# Supplementary Note: Sequence Changes in a Nanobody Against a Bacterial Nucleotidyltransferase Domain-Containing Protein

The target is a nucleotidyltransferase domain-containing protein from bacteria, possibly one domain of it: MASQFGLDASVIHRIRETLAGFPEIRRAVLYGSRAKGDFRPGSDIDLTLDTEGDTSLGFLYRVMEAIEELDLIYSFDISLFAHIENENLIEHIERVGVAFYHAETFAAEQAEKGRRLIYSEQSYQSEA

The starting nanobody, numbered sequentially along the chain: EVQLVESGGGLVQAGGSLRLSCVASGINLGDTLMAWYRQPPGNERDWVATIFSTSTHYADSVKGRFTVSRDNAKNTLYLQMNSLEPEDTATYYCWDLFNRIWGQGTLVTVSS

Backbone model:
């Protein structure tokens, strides 16, 4: 499978799938060295989340716990975009950020995979 | 094709106000991270304000004076600039992060 940001496609999918478990998360933006392309194998995965509604630090901790349950070898730096106070960090995200996750797009892709799987099963049953 | 067109710049006295517009086409600006930048004469382009979904951020130099907003029905990004100072003189640009597109800019001149 193709890789992106120095990550296997399966790793990217698992992260996106975990984010999809939180309806409050509409989008995630990747920044830092993996977005710039100058990452090292041990580089952090730096994500900032665009969220909807009243999202507290408690919500962020639940997201971080879900990511930790994936037991990946990577270190994550996860933040809520609305809570960032560091002007230099905002400017960095503006300069190098890359769309990592979009809830509607991810949902559409999962629905398409489901249709293809059903079609394959129906085609197999018809031949039998 | 994505296009961003700024307007609303002009000459204004210190203490005055202006509202800049950035009309987007080829995208839904509510689905991307949008920002305003400015380039003072002879200087580099500086970040001014960001809007992403309902979240907004401002450079310290403009907090309390500038407000970024959008009108999704008109696919237009706004920058309301109040209490303008001569140091705000610059060409103002809108920026679409996800598509990596700049507008062409609109000049704001604040006279003392």
């Amino acid at each position: 499978m193709a890789s992106q940001f120095g990550l296997d496609a399966s790793v990217i999918h698992r992260i996106r799938e975990t984010l999809a478990g939180f309806p409050e998360i509409r989008r995630a933006v990747l920044y830092g060295s993996r977005a710039k392309g100058d990452f090292r194998p041990g580089s952090d995965i730096d994500l900032t989340l665009d969220t909807e509604g009243d999202t507290s630090l408690g919500f962020l901790y639940r997201v971080m716990e879900a990511i930790e349950e994936l037991d990946l070898i990577y270190s994550f730096d996860i933040s809520l975009f609305a809570h960032i106070e560091n002007e230099n960090l905002i400017e960095h995200i503006e300069r190098v950020g890359v769309a990592f996750y979009h809830a509607e797009t991810f949902a559409a892709e999962q629905a398409e995979k489901g249709r293809r799987l059903i079609y394959s099963e129906q085609s197999y049953q018809s031949e039998a | 094709e994505v296009q961003l067109v700024e307007s609303g710049g002009g000459l204004v006295q210190a203490g005055g106000s202006l509202r800049l517009s950035c009309v987007a086409s080829g995208i839904n600006l509510g689905d991307t991270l949008m920002a305003w930048y400015r380039q003072p004469p002879g200087n580099e382009r500086d970040w001014v304000a960001t809007i992403f979904s309902t979240s907004t951020h401002y450079a310290d130099s403009v907090k309390g004076r500038f407000t970024v907003s959008r009108d999704n029905a008109k696919n237009t990004l706004y920058l309301q600039m109040n209490s303008l100072e001569p140091e705000d003189t610059a060409t103002y640009y809108c920026w679409d992060l996800f598509n990596r597109i700049w507008g062409q800019g609109t000049l704001v001149t604040v006279s003392s």

Every structure and every verdict on binding below is computed by structure prediction, not measured.

## CDR1 and CDR2 at the helix and strands

The binder with leucine 33 to tyrosine and alanine 59 to tyrosine is predicted to underperform the parent sequence by a wide margin, so the parent stays. In the parent, binder Leu33 (CDR1) lies against target Phe81 and Glu94, while Ala59 (CDR2) only grazes target Glu87. With both tyrosines present, neither residue can be placed reliably. Tyrosine's extra bulk may suit the Leu33 site poorly, but the pair does not show which swap does the harm.

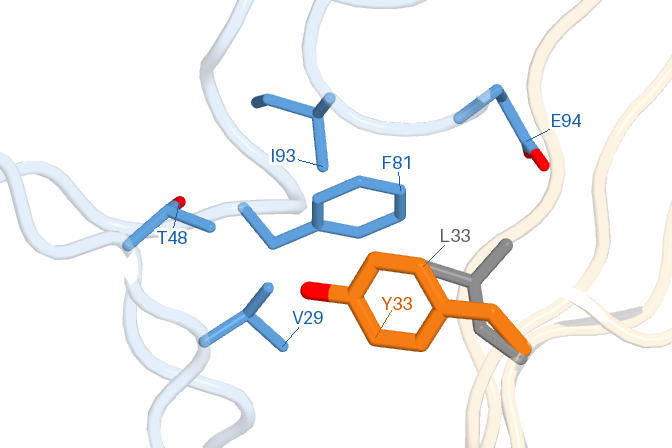
Leucine 33 to tyrosine laid onto the parent's pose, old side chain gray and new one orange, with target residues including Phe81, Ile93 and Glu94 in blue. Only one of the repeated predictions is pictured each time, with dashes for its possible hydrogen bonds; the description keeps to bonds found in a majority of the models.

When introduced into this binder, phenylalanine 52 to glutamine is predicted to impair binding to the target severely; the parent is retained. Binder Phe52 (CDR2) sits against target Arg27, Val29, Asp50 and Phe81. The model gives Gln52 no dependable position. A likely reason is that glutamine's polar amide cannot replace an aromatic ring against Val29 and Phe81.

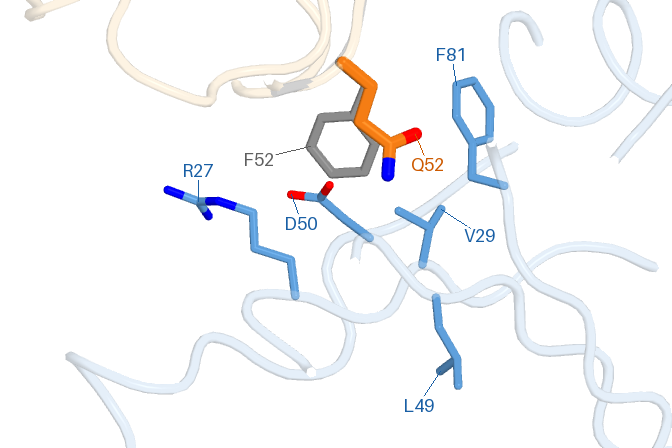
Phenylalanine 52 to glutamine laid onto the parent's pose, with target Arg27, Val29, Asp50 and Phe81.

## CDR2 and CDR3 at the strands

Threonine 32 to serine with serine 53 to tyrosine, summed up in a word, is better: the predicted gain is large, and this mutant becomes the parent sequence. Binder residue 32 (CDR1) has no lasting target contact before or after. Ser53 (CDR2) makes only slight contact with target Asp50, whereas Tyr53 spreads over target Arg26, Arg27 and Asp50. Binder Asp31 loses its salt bridge with Arg27 in the same model. The added aromatic surface probably outweighs that loss, though the two swaps are not separated here.

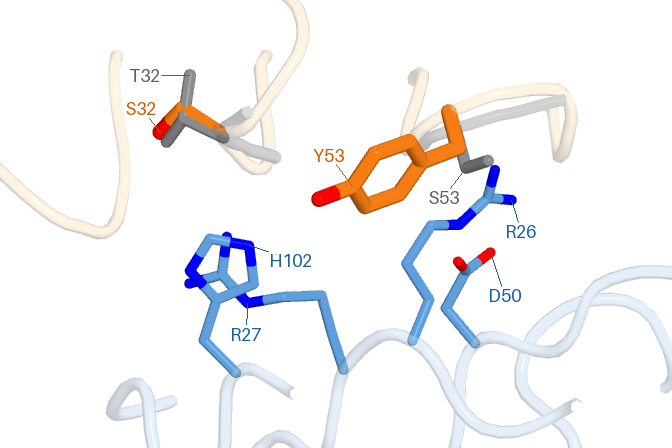
Serine 53 to tyrosine and threonine 32 to serine, with target Arg26, Arg27, Asp50 and His102.

Mutant phenylalanine 98 to leucine; predicted target binding strongly diminished, and the parent is unchanged. Binder Phe98 (CDR3) covers target Arg27, Val29 and Ala99, but Leu98 has no trustworthy placement. Leucine is also nonpolar, so the likelier loss is the size and aromatic face of the phenylalanine ring.

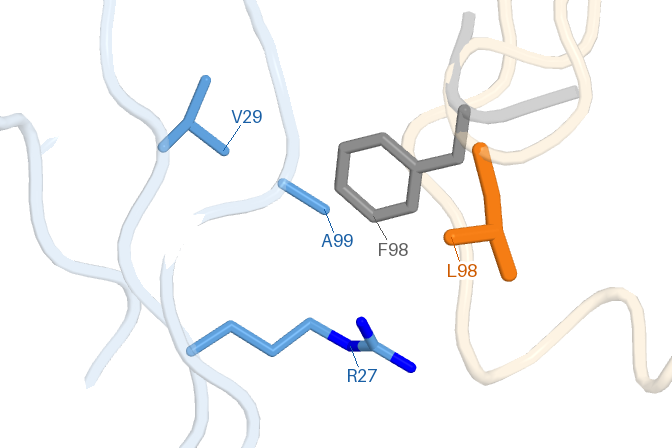
Phenylalanine 98 to leucine, with target Arg27, Val29 and Ala99.

Scoring tyrosine 53 to leucine suggests much poorer predicted binding to the target, and the parent keeps its tyrosine. Leu53 still meets target Arg26 and Asp50 and adds Glu52, but it gives up Arg27. Binder Asp31 regains its salt bridge with Arg27, evidently without making up the difference. Leucine has neither the ring nor the hydroxyl of tyrosine, which may be what this charged patch misses.

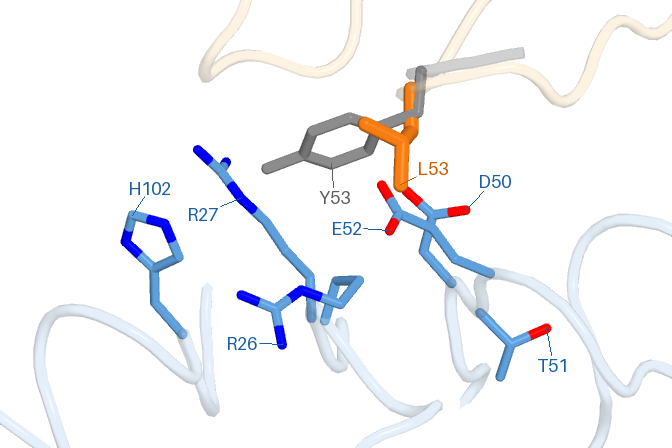
Tyrosine 53 to leucine, with target Arg26, Arg27, Asp50 and Glu52 among the residues drawn.

For the variant with serine 55 to aspartate and phenylalanine 98 to leucine, the predicted strength of binding shrinks greatly, and the parent stands. Binder Ser55 (CDR2) rests on target Phe81 and Ala82; Phe98 keeps the contacts already described. Neither replacement is positioned with any certainty. Leucine 98 alone already brings a large predicted loss, so this pair says little about Asp55, although a negative charge is an unlikely partner for Phe81 and Ala82.

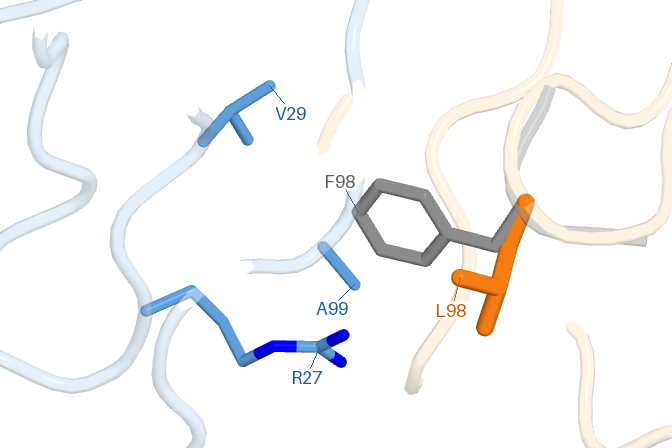
Phenylalanine 98 to leucine laid onto the parent's pose, with target Arg27, Val29 and Ala99.

The binder with tyrosine 53 to tryptophan is predicted to underperform the parent sequence by a wide margin, and is not carried forward. Tyr53 spans target Arg26, Arg27 and Asp50; for Trp53 the model offers no firm arrangement. Tryptophan is aromatic too, so a ring alone does not seem to be enough. Its greater bulk or missing hydroxyl may be at fault.

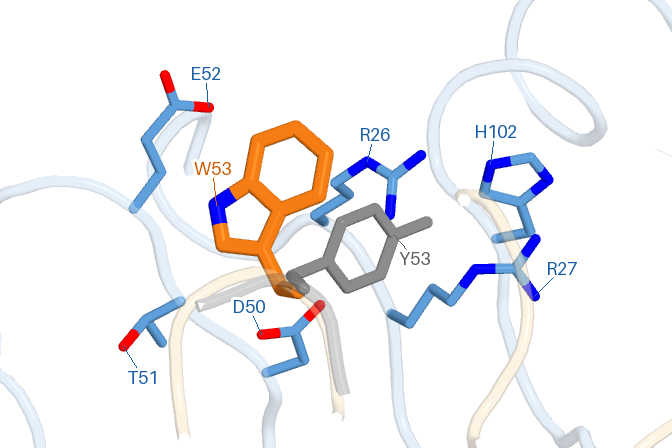
Tyrosine 53 to tryptophan, with target Arg26, Arg27, Asp50 and Glu52 among the residues drawn.

## CDR2 and CDR1 at the helix

When introduced into this binder, serine 55 to threonine is predicted to improve binding to the target, and it joins the parent sequence. Residue 55 touches target Phe81 and Ala82 both before and after. Elsewhere, binder Leu33 loses Phe81, and the His57 side chain loses its hydrogen bond to the backbone of target Ile84 along with its packing there. The contacts therefore do not explain the gain; threonine's extra methyl group may simply give better nonpolar cover.

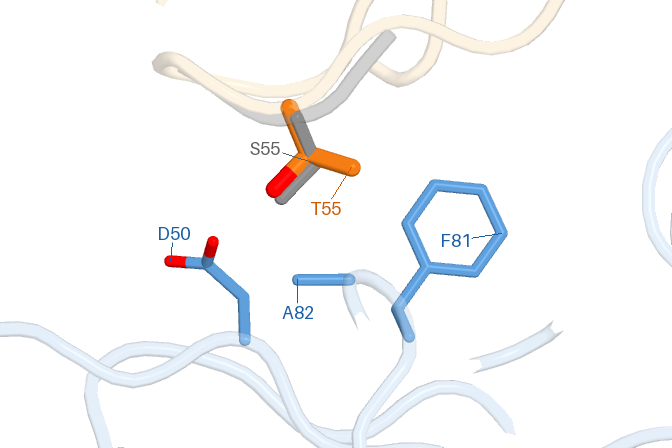
Serine 55 to threonine, with target Asp50, Phe81 and Ala82.

Aspartate 31 to lysine with threonine 55 to aspartate, summed up in a word, is worse: the predicted loss is large, and the parent remains. Binder Asp31 (CDR1) forms a hydrogen bond to target Arg27 through its backbone, and Thr55 lies on Phe81 and Ala82. Both contacts become uncertain in the mutant. Lysine puts positive charge near Arg27, and aspartate puts negative charge beside nonpolar groups; either could hurt, and the pair cannot say which does.

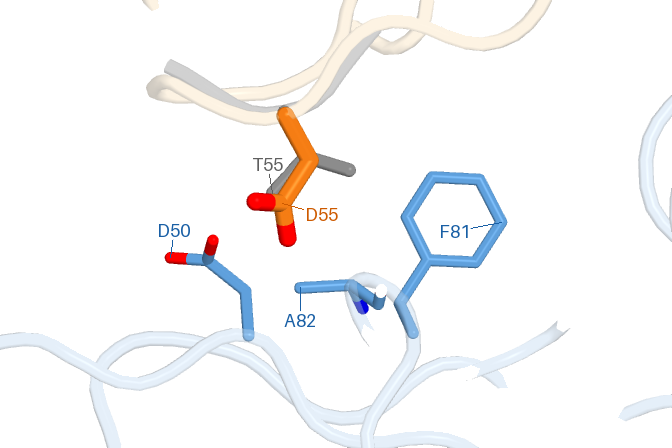
Threonine 55 to aspartate laid onto the parent's pose, with target Asp50, Phe81 and Ala82.

Mutant leucine 33 to methionine; predicted target binding enhanced, and methionine enters the parent sequence. Leu33 now touches only target Glu94, while Met33 reaches Phe81, Ile93 and Glu94. Binder Trp95 (CDR3) also gains a hydrogen bond to Glu94. Methionine's longer, flexible nonpolar chain plausibly accounts for the wider contact.

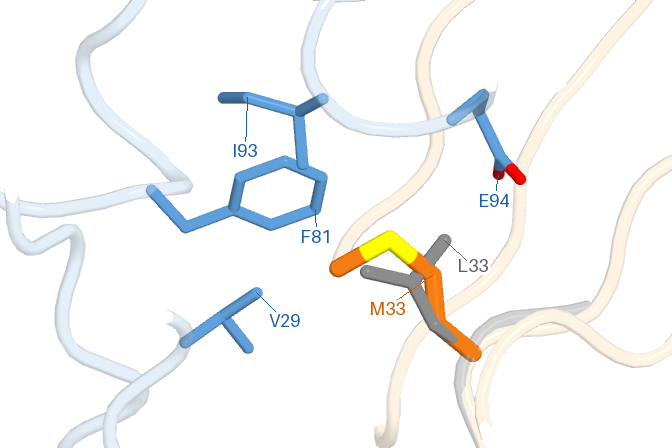
Leucine 33 to methionine, with target Val29, Phe81, Ile93 and Glu94.

## CDR3 and CDR2 across the site

Scoring phenylalanine 98 to methionine with arginine 100 to lysine suggests much poorer predicted binding to the target, so the parent holds. Met98 keeps target Ala99 but loses Arg27 and Val29. The Arg100 side chain (CDR3) hydrogen-bonds to the backbone of target Arg95, Val96 and Gly97; Lys100 keeps only Gly97. Binder Asp31 gains a salt bridge with Arg27, and Tyr53 trades its hydrogen bond to Arg27 for contacts with Glu52, while Trp95 loses its hydrogen bond to Glu94. Lysine has fewer hydrogen-bonding groups than arginine, a probable part of the loss, but the swaps are not separated.

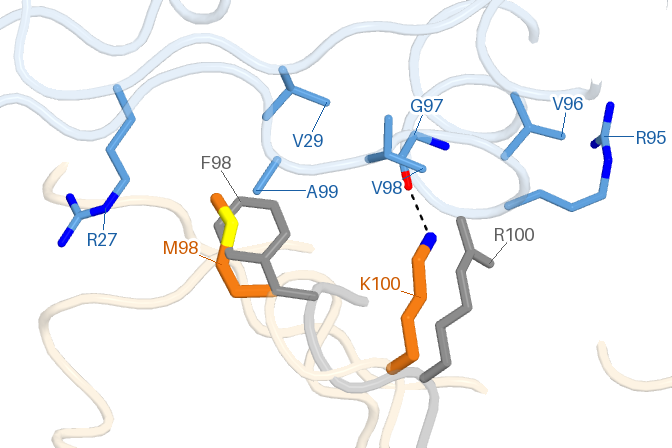
Arginine 100 to lysine and phenylalanine 98 to methionine, with target Arg27, Val29, Arg95, Gly97 and Ala99 among the residues drawn.

For the variant with threonine 50 to arginine and tyrosine 53 to arginine, the predicted strength of binding shrinks greatly, and the parent is kept. Binder Thr50 (CDR2) touches target Phe81 and Glu94 and hydrogen-bonds to Glu94; Tyr53 contacts Arg26, Arg27 and Asp50 and hydrogen-bonds to Arg27. Neither arginine has a settled position. Arg53 would bring positive charge toward two target arginines, a plausible cost, though Arg50 may share the blame.

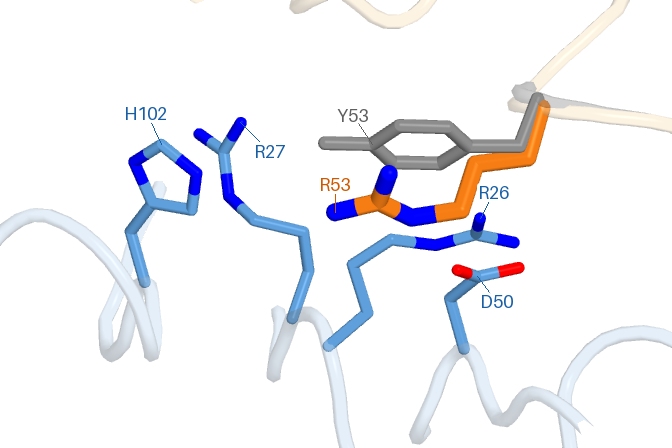
Tyrosine 53 to arginine laid onto the parent's pose, with target Arg26, Arg27, Asp50 and His102.

The binder with leucine 97 to phenylalanine and arginine 100 to phenylalanine is predicted to underperform the parent sequence by a wide margin, leaving the parent in place. Binder Leu97 (CDR3) sits on target Glu94 and Gly97, and the Arg100 side chain holds the three backbone hydrogen bonds. The model does not resolve either phenylalanine. A phenylalanine side chain cannot make hydrogen bonds like arginine's, which probably matters; the share due to residue 97 is unknown.

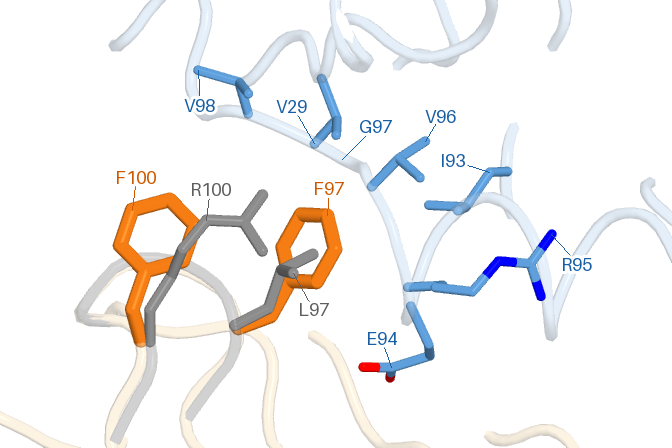
Arginine 100 to phenylalanine and leucine 97 to phenylalanine laid onto the parent's pose, with target Glu94, Arg95, Val96 and Gly97 among the residues drawn.

When introduced into this binder, phenylalanine 52 to isoleucine is predicted to impair binding to the target severely, so Phe52 stays in the parent. Ile52 holds on to target Asp50 and Phe81 but loses Arg27 and Val29. Binder Asp31 gains a salt bridge with Arg27, while Trp95 loses its hydrogen bond to Glu94. Isoleucine is nonpolar but smaller and without a ring, which likely explains the reduced coverage.

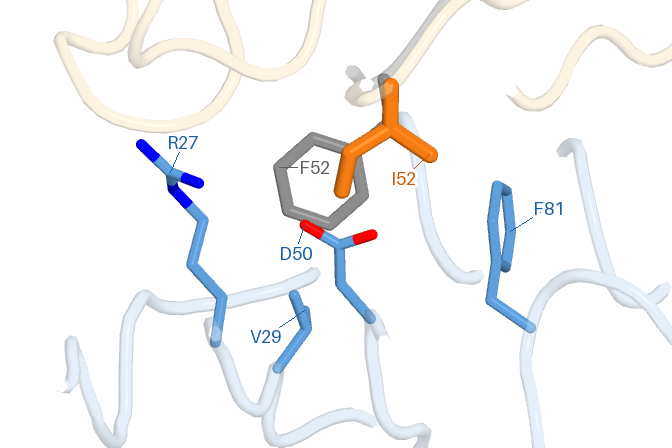
Phenylalanine 52 to isoleucine, with target Arg27, Val29, Asp50 and Phe81.

## CDR2 and CDR1 between helix and strands

Threonine 55 to proline, summed up in a word, is worse: the predicted loss is large, and the parent retains Thr55. The threonine's contact with target Phe81 and Ala82 is no longer modelled with assurance. Proline is not charged, so its rigid ring, which restricts the loop's backbone, is the more likely problem.

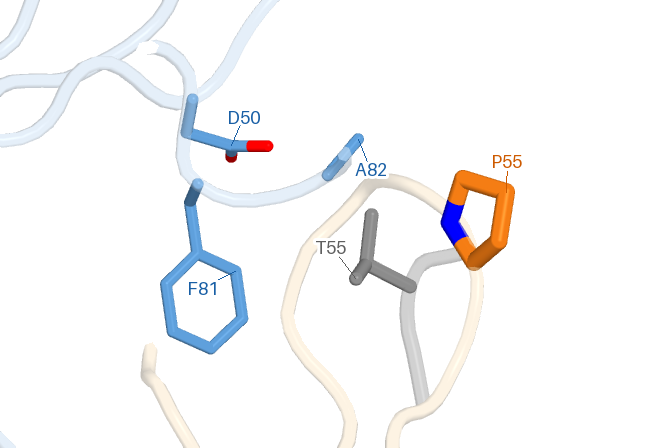
Threonine 55 to proline, with target Asp50, Phe81 and Ala82.

Mutant methionine 33 to tryptophan with tyrosine 53 to arginine; predicted target binding diminished, and the parent carries through. Trp33 keeps target Phe81, Ile93 and Glu94, adding Val29 and a hydrogen bond to Glu94. Arg53 forms salt bridges with Asp50 and Glu52 but loses Arg27, and binder Thr50 loses Phe81. The added contacts do not explain the decline; like charges near Arg26 and Arg27 may contribute, but the pair leaves this open.

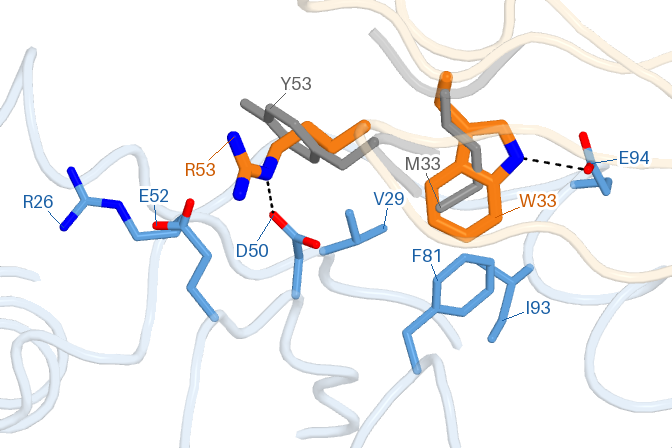
Tyrosine 53 to arginine and methionine 33 to tryptophan, with target Arg26, Asp50, Glu52, Phe81 and Glu94 among the residues drawn.

## The complete interface

The overall best is the parent as it now stands, with Ser32, Met33, Tyr53 and Thr55, and its predicted binding is far better than the starting design's: EVQLVESGGGLVQAGGSLRLSCVASGINLGDSMMAWYRQPPGNERDWVATIFYTTTHYADSVKGRFTVSRDNAKNTLYLQMNSLEPEDTATYYCWDLFNRIWGQGTLVTVSS

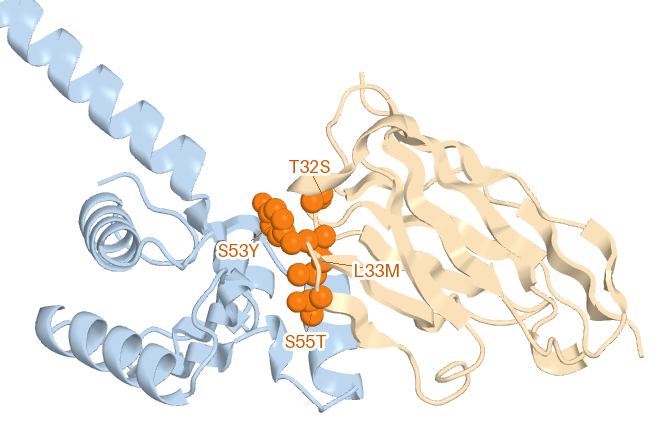
The whole final complex, target pale blue and binder pale orange, with the side chains that differ from the start as orange spheres.

## What this target wants from a binder

The predictions favor aromatic residues facing the strands. Positions 52 and 98 call for phenylalanine beside target Arg27 and Val29: glutamine or isoleucine at 52, and leucine at 98, each bring a large predicted loss alone. Position 53 favors tyrosine over leucine or tryptophan, next to Arg26, Arg27 and Asp50; arginine there appears only in losing pairs, so its own cost is unsettled.

Against the helix, position 33 favors a slim, flexible nonpolar chain, with methionine ahead of leucine; tyrosine and tryptophan are seen only in losing pairs. Position 55 favors small threonine over serine beside Phe81 and Ala82, and proline is best avoided. Aspartate there is doubtful but never isolated.

Arg100 seems worth keeping for its hydrogen bonds to the target's backbone, as do Thr50 near Glu94, Leu97 and Asp31, though their replacements were all modelled in pairs. The general advice the predictions favor is to fill the nonpolar surface with side chains of fitting size, to be wary of positive charge near Arg26 and Arg27, and not to judge a swap by the number of contacts it adds.